# Nanobody variants against a RelE/ParE family toxin

The target was a type II toxin-antitoxin system RelE/ParE family toxin from Pseudomonadota.

Target sequence: MSRVQARLRPAAREDVLSEVRYYRREAGVVVAQRLRDVIQAALEQLEQQPSIGSPNLGATLQVQGLRTWRLDGFPLSIWYFPRGDHLDVVRLVGHRQDAYAVQLLLESDP

Starting nanobody, numbered sequentially along the chain: QVQLQESGGGLVQPGGSLRLSCAASGTINSFHIAGWYRQAPGKERELVASILSNGRADYAESVEGRFTISRDNVKNTLYLQMNSLKPEDTAMYYCRDLLTNSWGQGTQVTVSS

The predicted pose of the binder on its target:
Amino acid sequence: MSRVQARLRPAAREDVLSEVRYYRREAGVVVAQRLRDVIQAALEQLEQQPSIGSPNLGATLQVQGLRTWRLDGFPLSIWYFPRGDHLDVVRLVGHRQDAYAVQLLLESDP
Amino acid sequence: QVQLQESGGGLVQPGGSLRLSCAASGTINSFHIAGWYRQAPGKERELVASILSNGRADYAESVEGRFTISRDNVKNTLYLQMNSLKPEDTAMYYCRDLLTNSWGQGTQVTVSS
């Protein structure tokens, strides 16, 4: 089984930058660096096993193919679509938002 | 739901010590990433110290060498050992569990002669 390459959309790239800056401000450099490391490890794992992310949110929101993967030790999840030849990383989303707020991020009608 | 409760604050003379505790309760209790913050009257809340689940910690420059953050995984409790206290350390101190984004109610520390 071939390993696929993660491709971060501009919004996902901005989410990562925003979360790293937030954690640097809120919890310091050590925590911010840990976040970078955990994101990298998660992307590498998903590149090897694209189907391990949960399909549950996608099913709830009726967004076909959407999967989510929870970061170890942070209240954040990677939102992505496995596209066969690559991993389409669309957002990095915080768990502080409830399901209603998550639907708004996906343009779901509240 | 995670509930956080600080204790151990009080009045102390300059040069003194206090140990703050933050007990977590609820069905899911974890300080995977956590911190202590403080807010003096008329000032913005600031980070004092943070800690990761592996024990690595970060400190505000103003408290480094004097304060130590730690956690007890068995008691599900976060600590802040505060030594060599100064009047400028006077503030309301809050704990935060960043995984659940939960805050305690605060405990007052007053350093005054």

All structures and outcomes here come from computed predictions, and no affinity was measured.

## I to D at position 33, L to F at 52, D to P at 58 and L to F at 98

This variant was predicted to bind far worse than the starting design, and no reliable pose emerged. All four binder residues had touched the target: I33 (CDR1) at V31 and F74, L52 (CDR2) at V31 and R34, D58 (CDR2) along G28 to V30, and L98 (CDR3) at Y23. A charge beside hydrophobic residues may have been costly, but no swap could be singled out.

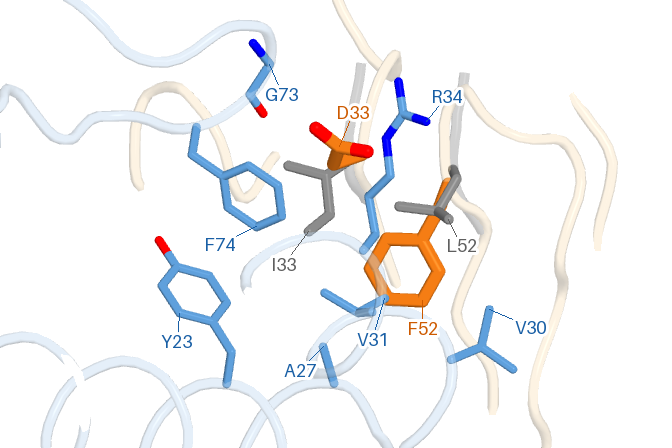
I to D at 33 and L to F at 52, overlaid on the earlier pose near target V31, R34 and F74, with old side chains gray, new ones orange and target residues blue. These views use one predicted model apiece and draw its polar contacts as dashes; a bond that most other predictions lack is treated as absent in the text.

## H to L at position 32 and L to I at 99

The pair underperformed badly in silico, leaving the binding mode uncertain. Binder H32 in CDR1 had made no consistent contact, while L99 in CDR3 had rested on target loop residues F74 and P75. Isoleucine branches nearer the backbone and might have fitted that loop poorly.

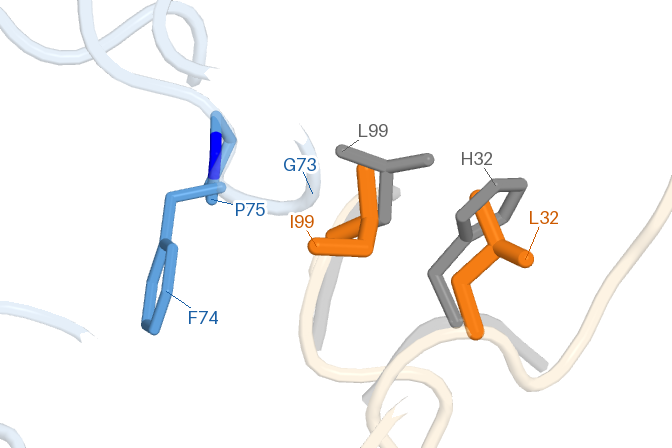
L to I at 99 and H to L at 32, overlaid on the earlier pose near target G73, F74 and P75.

## I to P at position 33, S to D at 50, R to S at 56 and D to E at 58

These swaps came out far behind in the prediction, without a dependable pose. In CDR2, S50 had hydrogen-bonded to the backbone of target A27, R56 had lain against V30, and D58 had bonded to the V29 and V30 backbone. Any of these, or I33's hydrophobic packing, could have been disrupted.

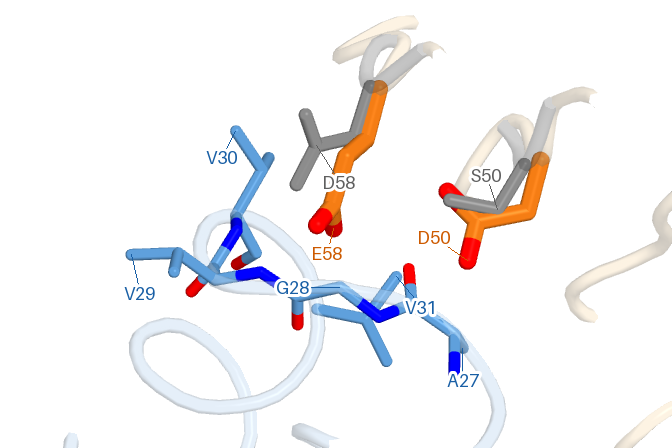
D to E at 58 and S to D at 50, overlaid on the earlier pose near target A27 to V31.

## D to S at position 58 and L to Y at 98

The variant was expected to be a much weaker binder and could not be placed with confidence. Serine lacked the reach and charge with which binder D58 had met the target backbone, and tyrosine added bulk where L98 had touched target Y23. Their effects could not be separated.

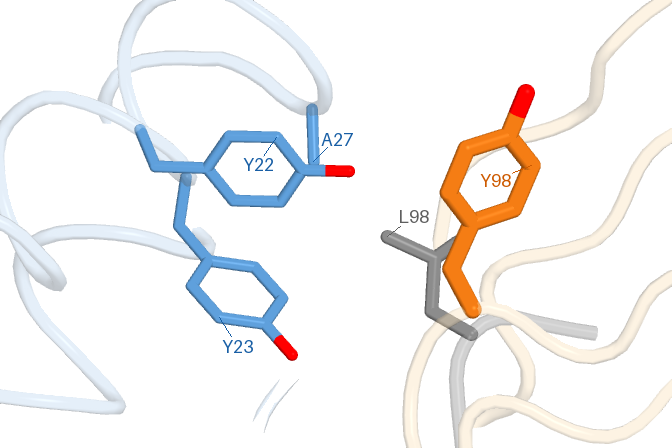
L to Y at 98, shown with target Y22, Y23 and A27.

## I to V at position 33

Alone, this swap was predicted to bind far worse, and it gave no trustworthy pose. Valine is one carbon shorter than isoleucine, so the contact with target V31 and F74 may have loosened in this background. That hardly explained so large a drop.

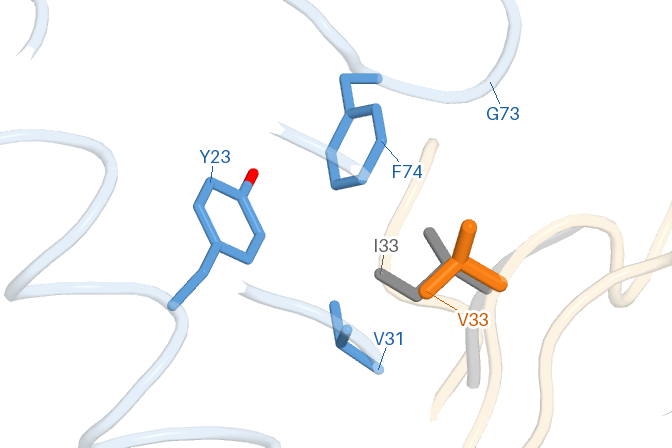
I to V at 33, shown with target Y23, V31, G73 and F74.

## D to W at position 58

This variant outperformed the starting design in silico and became the running best. Binder W58 still lay against target G28 and V30 but gave up the aspartate's hydrogen bonds to the V29 and V30 backbone. Binder L98 also gained contact with target A27. The broad indole ring probably compensated by covering the start of the target helix.

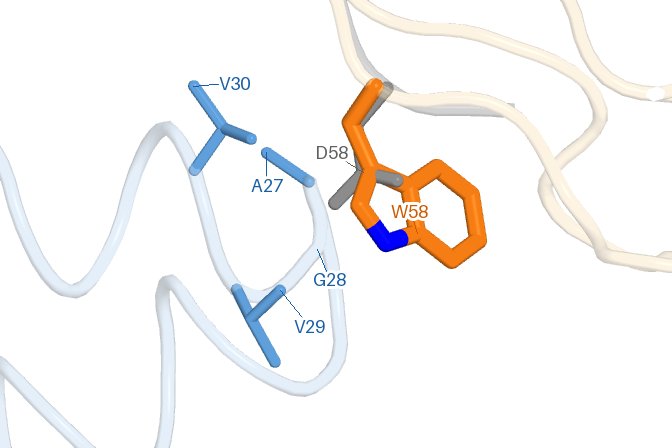
D to W at 58, shown with target A27 to V30.

## L to Y at position 52

Tyrosine came out behind the running best in the prediction, with no well-defined pose. Binder L52 had sat against V31 and R34 on the target helix, where a rigid aromatic ring may have been too large.

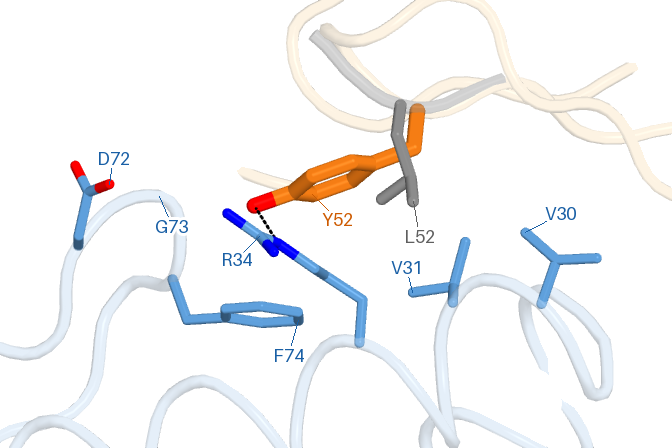
L to Y at 52, shown with target V30, V31, R34 and D72 to F74.

## S to V at position 50

Predicted binding fell sharply, and the complex was left unresolved. Binder S50 had both touched target A27 and hydrogen-bonded to its backbone. Valine has no hydroxyl and is bulkier, which suggested that the site needed the bond, the small size or both.

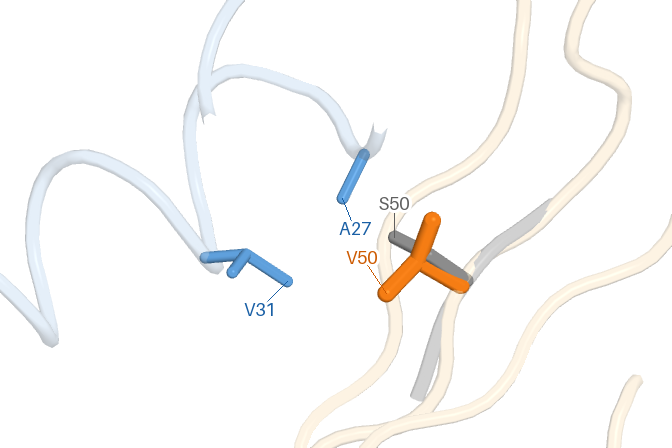
S to V at 50, overlaid on the earlier pose near target A27 and V31.

## S to M at position 50 and R to L at 96

Together these were expected to make a much weaker binder, and no convincing pose was found. Both removed polar groups: S50 had bonded to target A27, and R96 in CDR3 had formed a hydrogen bond with target Y22 and a salt bridge with E26. Neither hydrophobic replacement could supply those interactions.

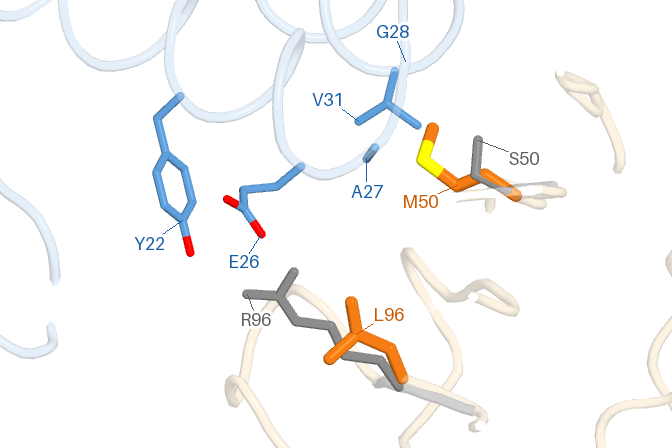
S to M at 50 and R to L at 96, overlaid on the earlier pose near target Y22, E26 and A27.

## W to L at position 58

Leucine underperformed the running best by a wide margin in silico, and its placement was uncertain. It offered neither tryptophan's broad face against target G28 and V30 nor aspartate's hydrogen bonding. Hydrophobicity alone was apparently not enough here.

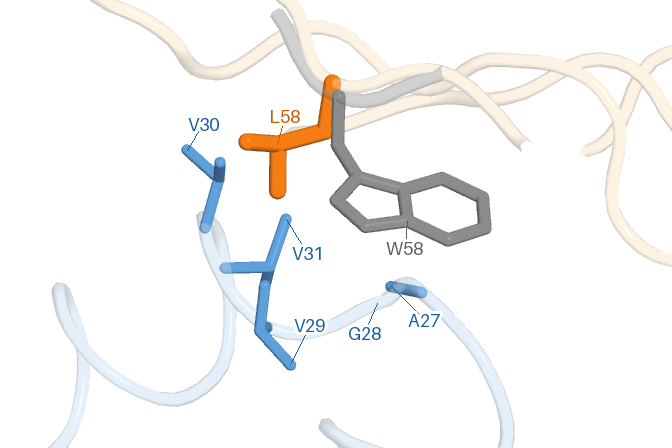
W to L at 58, overlaid on the earlier pose near target A27 to V31.

## R to Y at position 96

The swap was predicted to bind much worse and yielded no reliable complex. Tyrosine can hydrogen-bond, but it lacks the flexible reach and positive charge that probably suited arginine to target Y22 and E26.

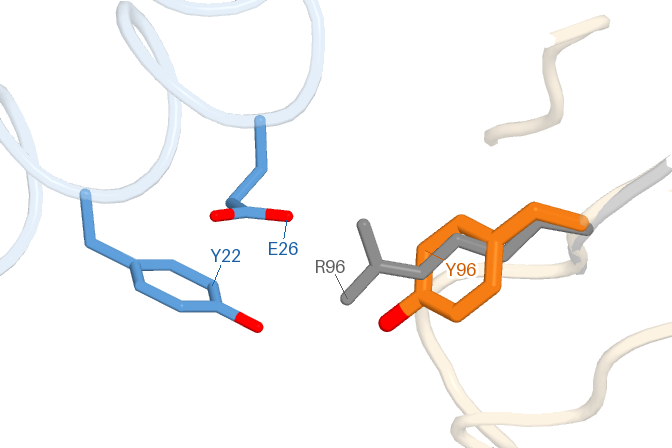
R to Y at 96, overlaid on the earlier pose near target Y22 and E26.

## I to R at position 33 and L to F at 98

This pair finished far behind in the prediction, without a settled pose. Binder I33 had touched target V31 and F74, and L98 had nestled against Y23, E26 and A27. A long charged chain at the first site or a ring at the second could have crowded the interface.

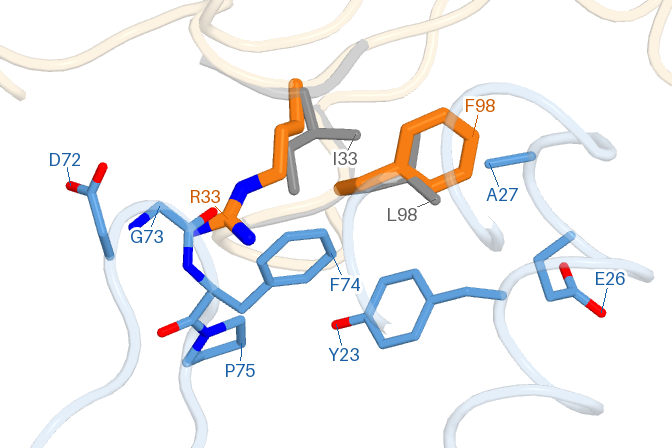
I to R at 33 and L to F at 98, overlaid on the earlier pose near target Y23, E26, A27 and F74.

## L to W at position 52

Tryptophan was expected to give a far weaker binder and could not be positioned reliably. Its drop exceeded tyrosine's, consistent with limited room beside target V31 and R34.

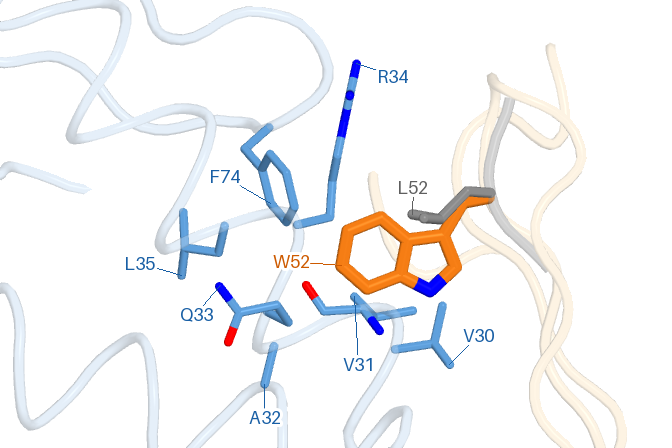
L to W at 52, overlaid on the earlier pose near target V30 to L35 and F74.

## L to V at position 52 and L to A at 99

The variant was predicted to bind better and replaced the running best, with W58 retained. Binder V52 kept target V31 and R34 and added V30, while neighbouring S53 gained a hydrogen bond to R34. Binder A99 only grazed target G73 and P75, where leucine had rested on F74 and P75. Smaller side chains may have let the surfaces settle closer, though neither swap was tested alone.

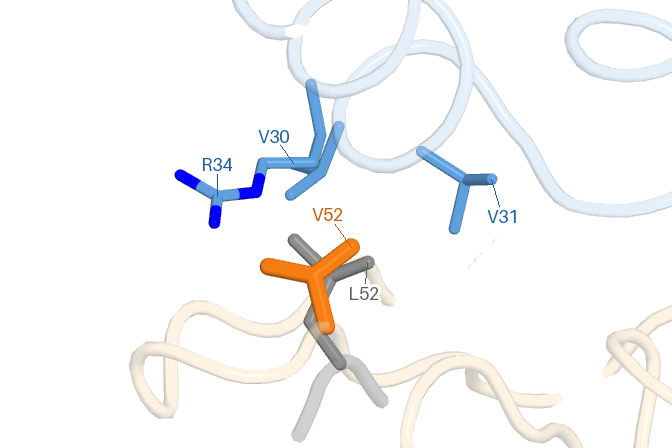
L to V at 52, shown with target V30, V31 and R34.

## I to P at position 51

Proline underperformed heavily in silico and left no credible pose. Binder I51 had only brushed target V31, so lost contact explained little. More likely, proline distorted the CDR2 backbone between S50 and V52.

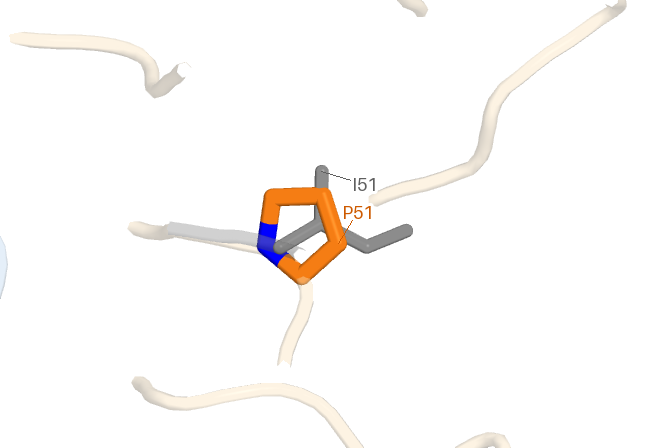
I to P at 51, overlaid on the earlier pose, with no target residue close enough to draw.

## S to E at position 53

This variant came out about level in the prediction and was not carried forward. Binder E53 replaced serine's hydrogen bond to target R34 with packing and a salt bridge. It also approached target D72, and repulsion between the two acids may have cancelled the gain.

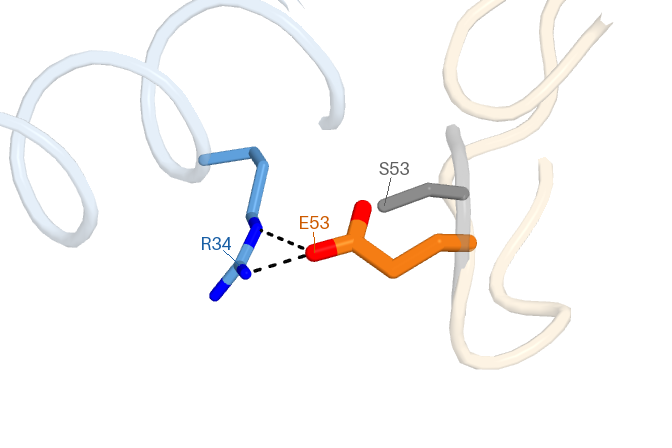
S to E at 53, shown with target R34.

## H to R at position 32, I to V at 33, W to D at 58 and L to M at 98

The combination was expected to be a stronger binder and became the running best, keeping V52 and A99. Where H32 had barely reached target G73, R32 packed against D72 and formed a salt bridge with it, despite lying near the like-charged R34. Binder V33 touched target V31, G73 and F74, whereas I33 had by then held only F74. D58 restored the hydrogen bonds to the V29 and V30 backbone.

Binder M98 traded leucine's packing against target Y23 and A27 for light contacts with those residues and G73 to P75. Elsewhere, binder A99 gained a backbone-to-backbone hydrogen bond with target G73, and R96 lost its salt bridge to E26. No single swap could take the credit. V33 had fared poorly alone and D58 had earlier trailed tryptophan, so their value seemed to depend on their surroundings.

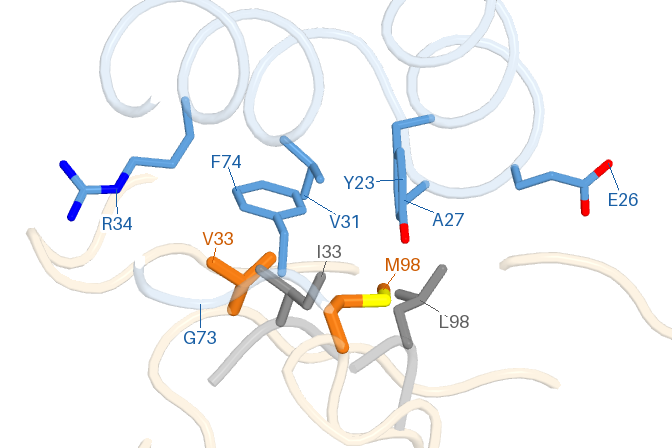
I to V at 33 and L to M at 98, shown with target Y23, A27, V31, G73 and F74.

## N to S at position 29, R to E at 32, A to T at 57 and T to I at 100

These swaps were predicted to bind worse than the running best. Binder E32 lost the salt bridge to target D72 and only skimmed G73. Binder positions 29 and 100 had no consistent contact before or after, and 57 still just brushed target V30. Binder N101 gained contact with target P75. The charge reversal was the likeliest cause, although it was not isolated.

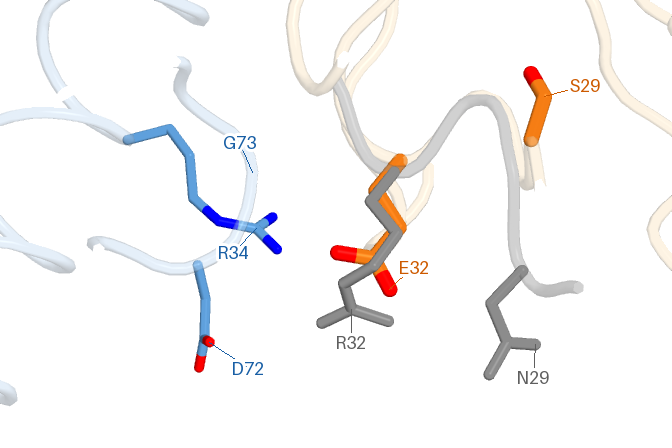
R to E at 32 and N to S at 29, shown with target R34, D72 and G73.

## S to T at position 50, S to G at 53, A to V at 99 and N to Y at 101

The prediction put this variant far behind, with no dependable pose. Glycine removed the hydroxyl that had bonded to target R34. The other swaps added bulk where binder S50 had bonded to target A27, A99 had bonded to G73, and N101 had lightly touched target P75 and R96. Crowding was plausible but could not be pinned on one site.

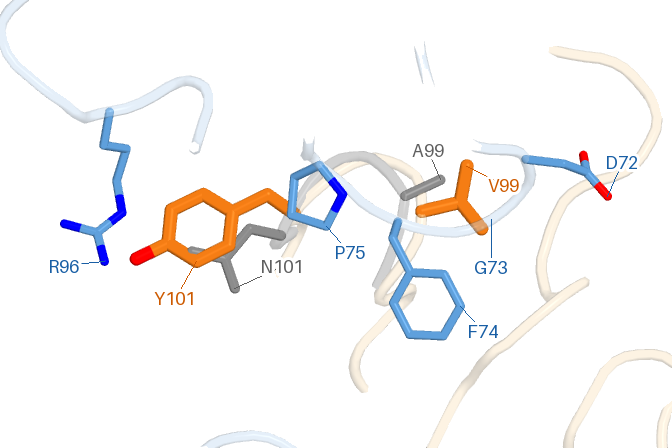
A to V at 99 and N to Y at 101, overlaid on the earlier pose near target D72 to P75 and R96.

## The resulting design

The best design overall carried R32, V33, V52, M98 and A99, with position 58 back at its original aspartate. It was predicted to bind far better than the start, although its modelled interface was only moderately confident.

Final sequence: QVQLQESGGGLVQPGGSLRLSCAASGTINSFRVAGWYRQAPGKERELVASIVSNGRADYAESVEGRFTISRDNVKNTLYLQMNSLKPEDTAMYYCRDMATNSWGQGTQVTVSS

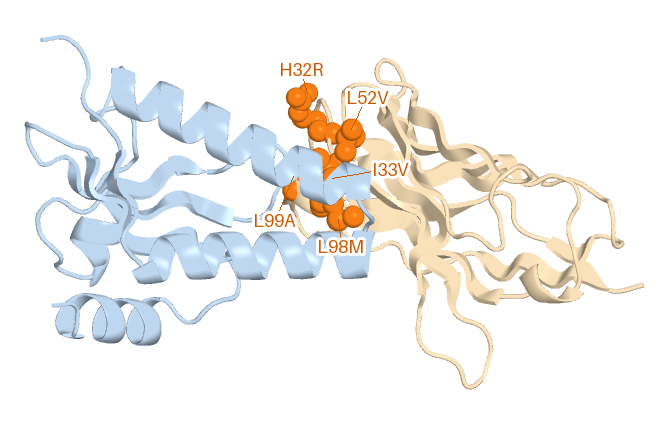
The final complex, with the target pale blue, the binder pale orange and side chains that differ from the start as orange spheres.

## What the target wanted from a binder

Along the target's stretch from Y22 to R34, the predictions favored polar anchors: binder R96 bonded to Y22, S50 to the A27 backbone and S53 to R34, where glutamate did about as well. Binder position 58 suited either aspartate for backbone hydrogen bonds or tryptophan for broad packing. Framework Y37 and L47 and CDR2 R56 also held this stretch, but none was tested alone.

Around target V31 and the D72 to P75 loop, the predictions favored compact aliphatic residues at binder positions 33 and 52, with valine at 33 succeeding only alongside other swaps. The best combination also had alanine at 99 against G73, flexible methionine at 98 and a positive charge at 32 facing D72.

The predictions argued against aromatics at 52, valine at 50, proline at 51, leucine at 58 and tyrosine at 96. Charges at 33, aromatics at 98 and an acid at 32 also appeared unfavorable, though only in variants with several swaps.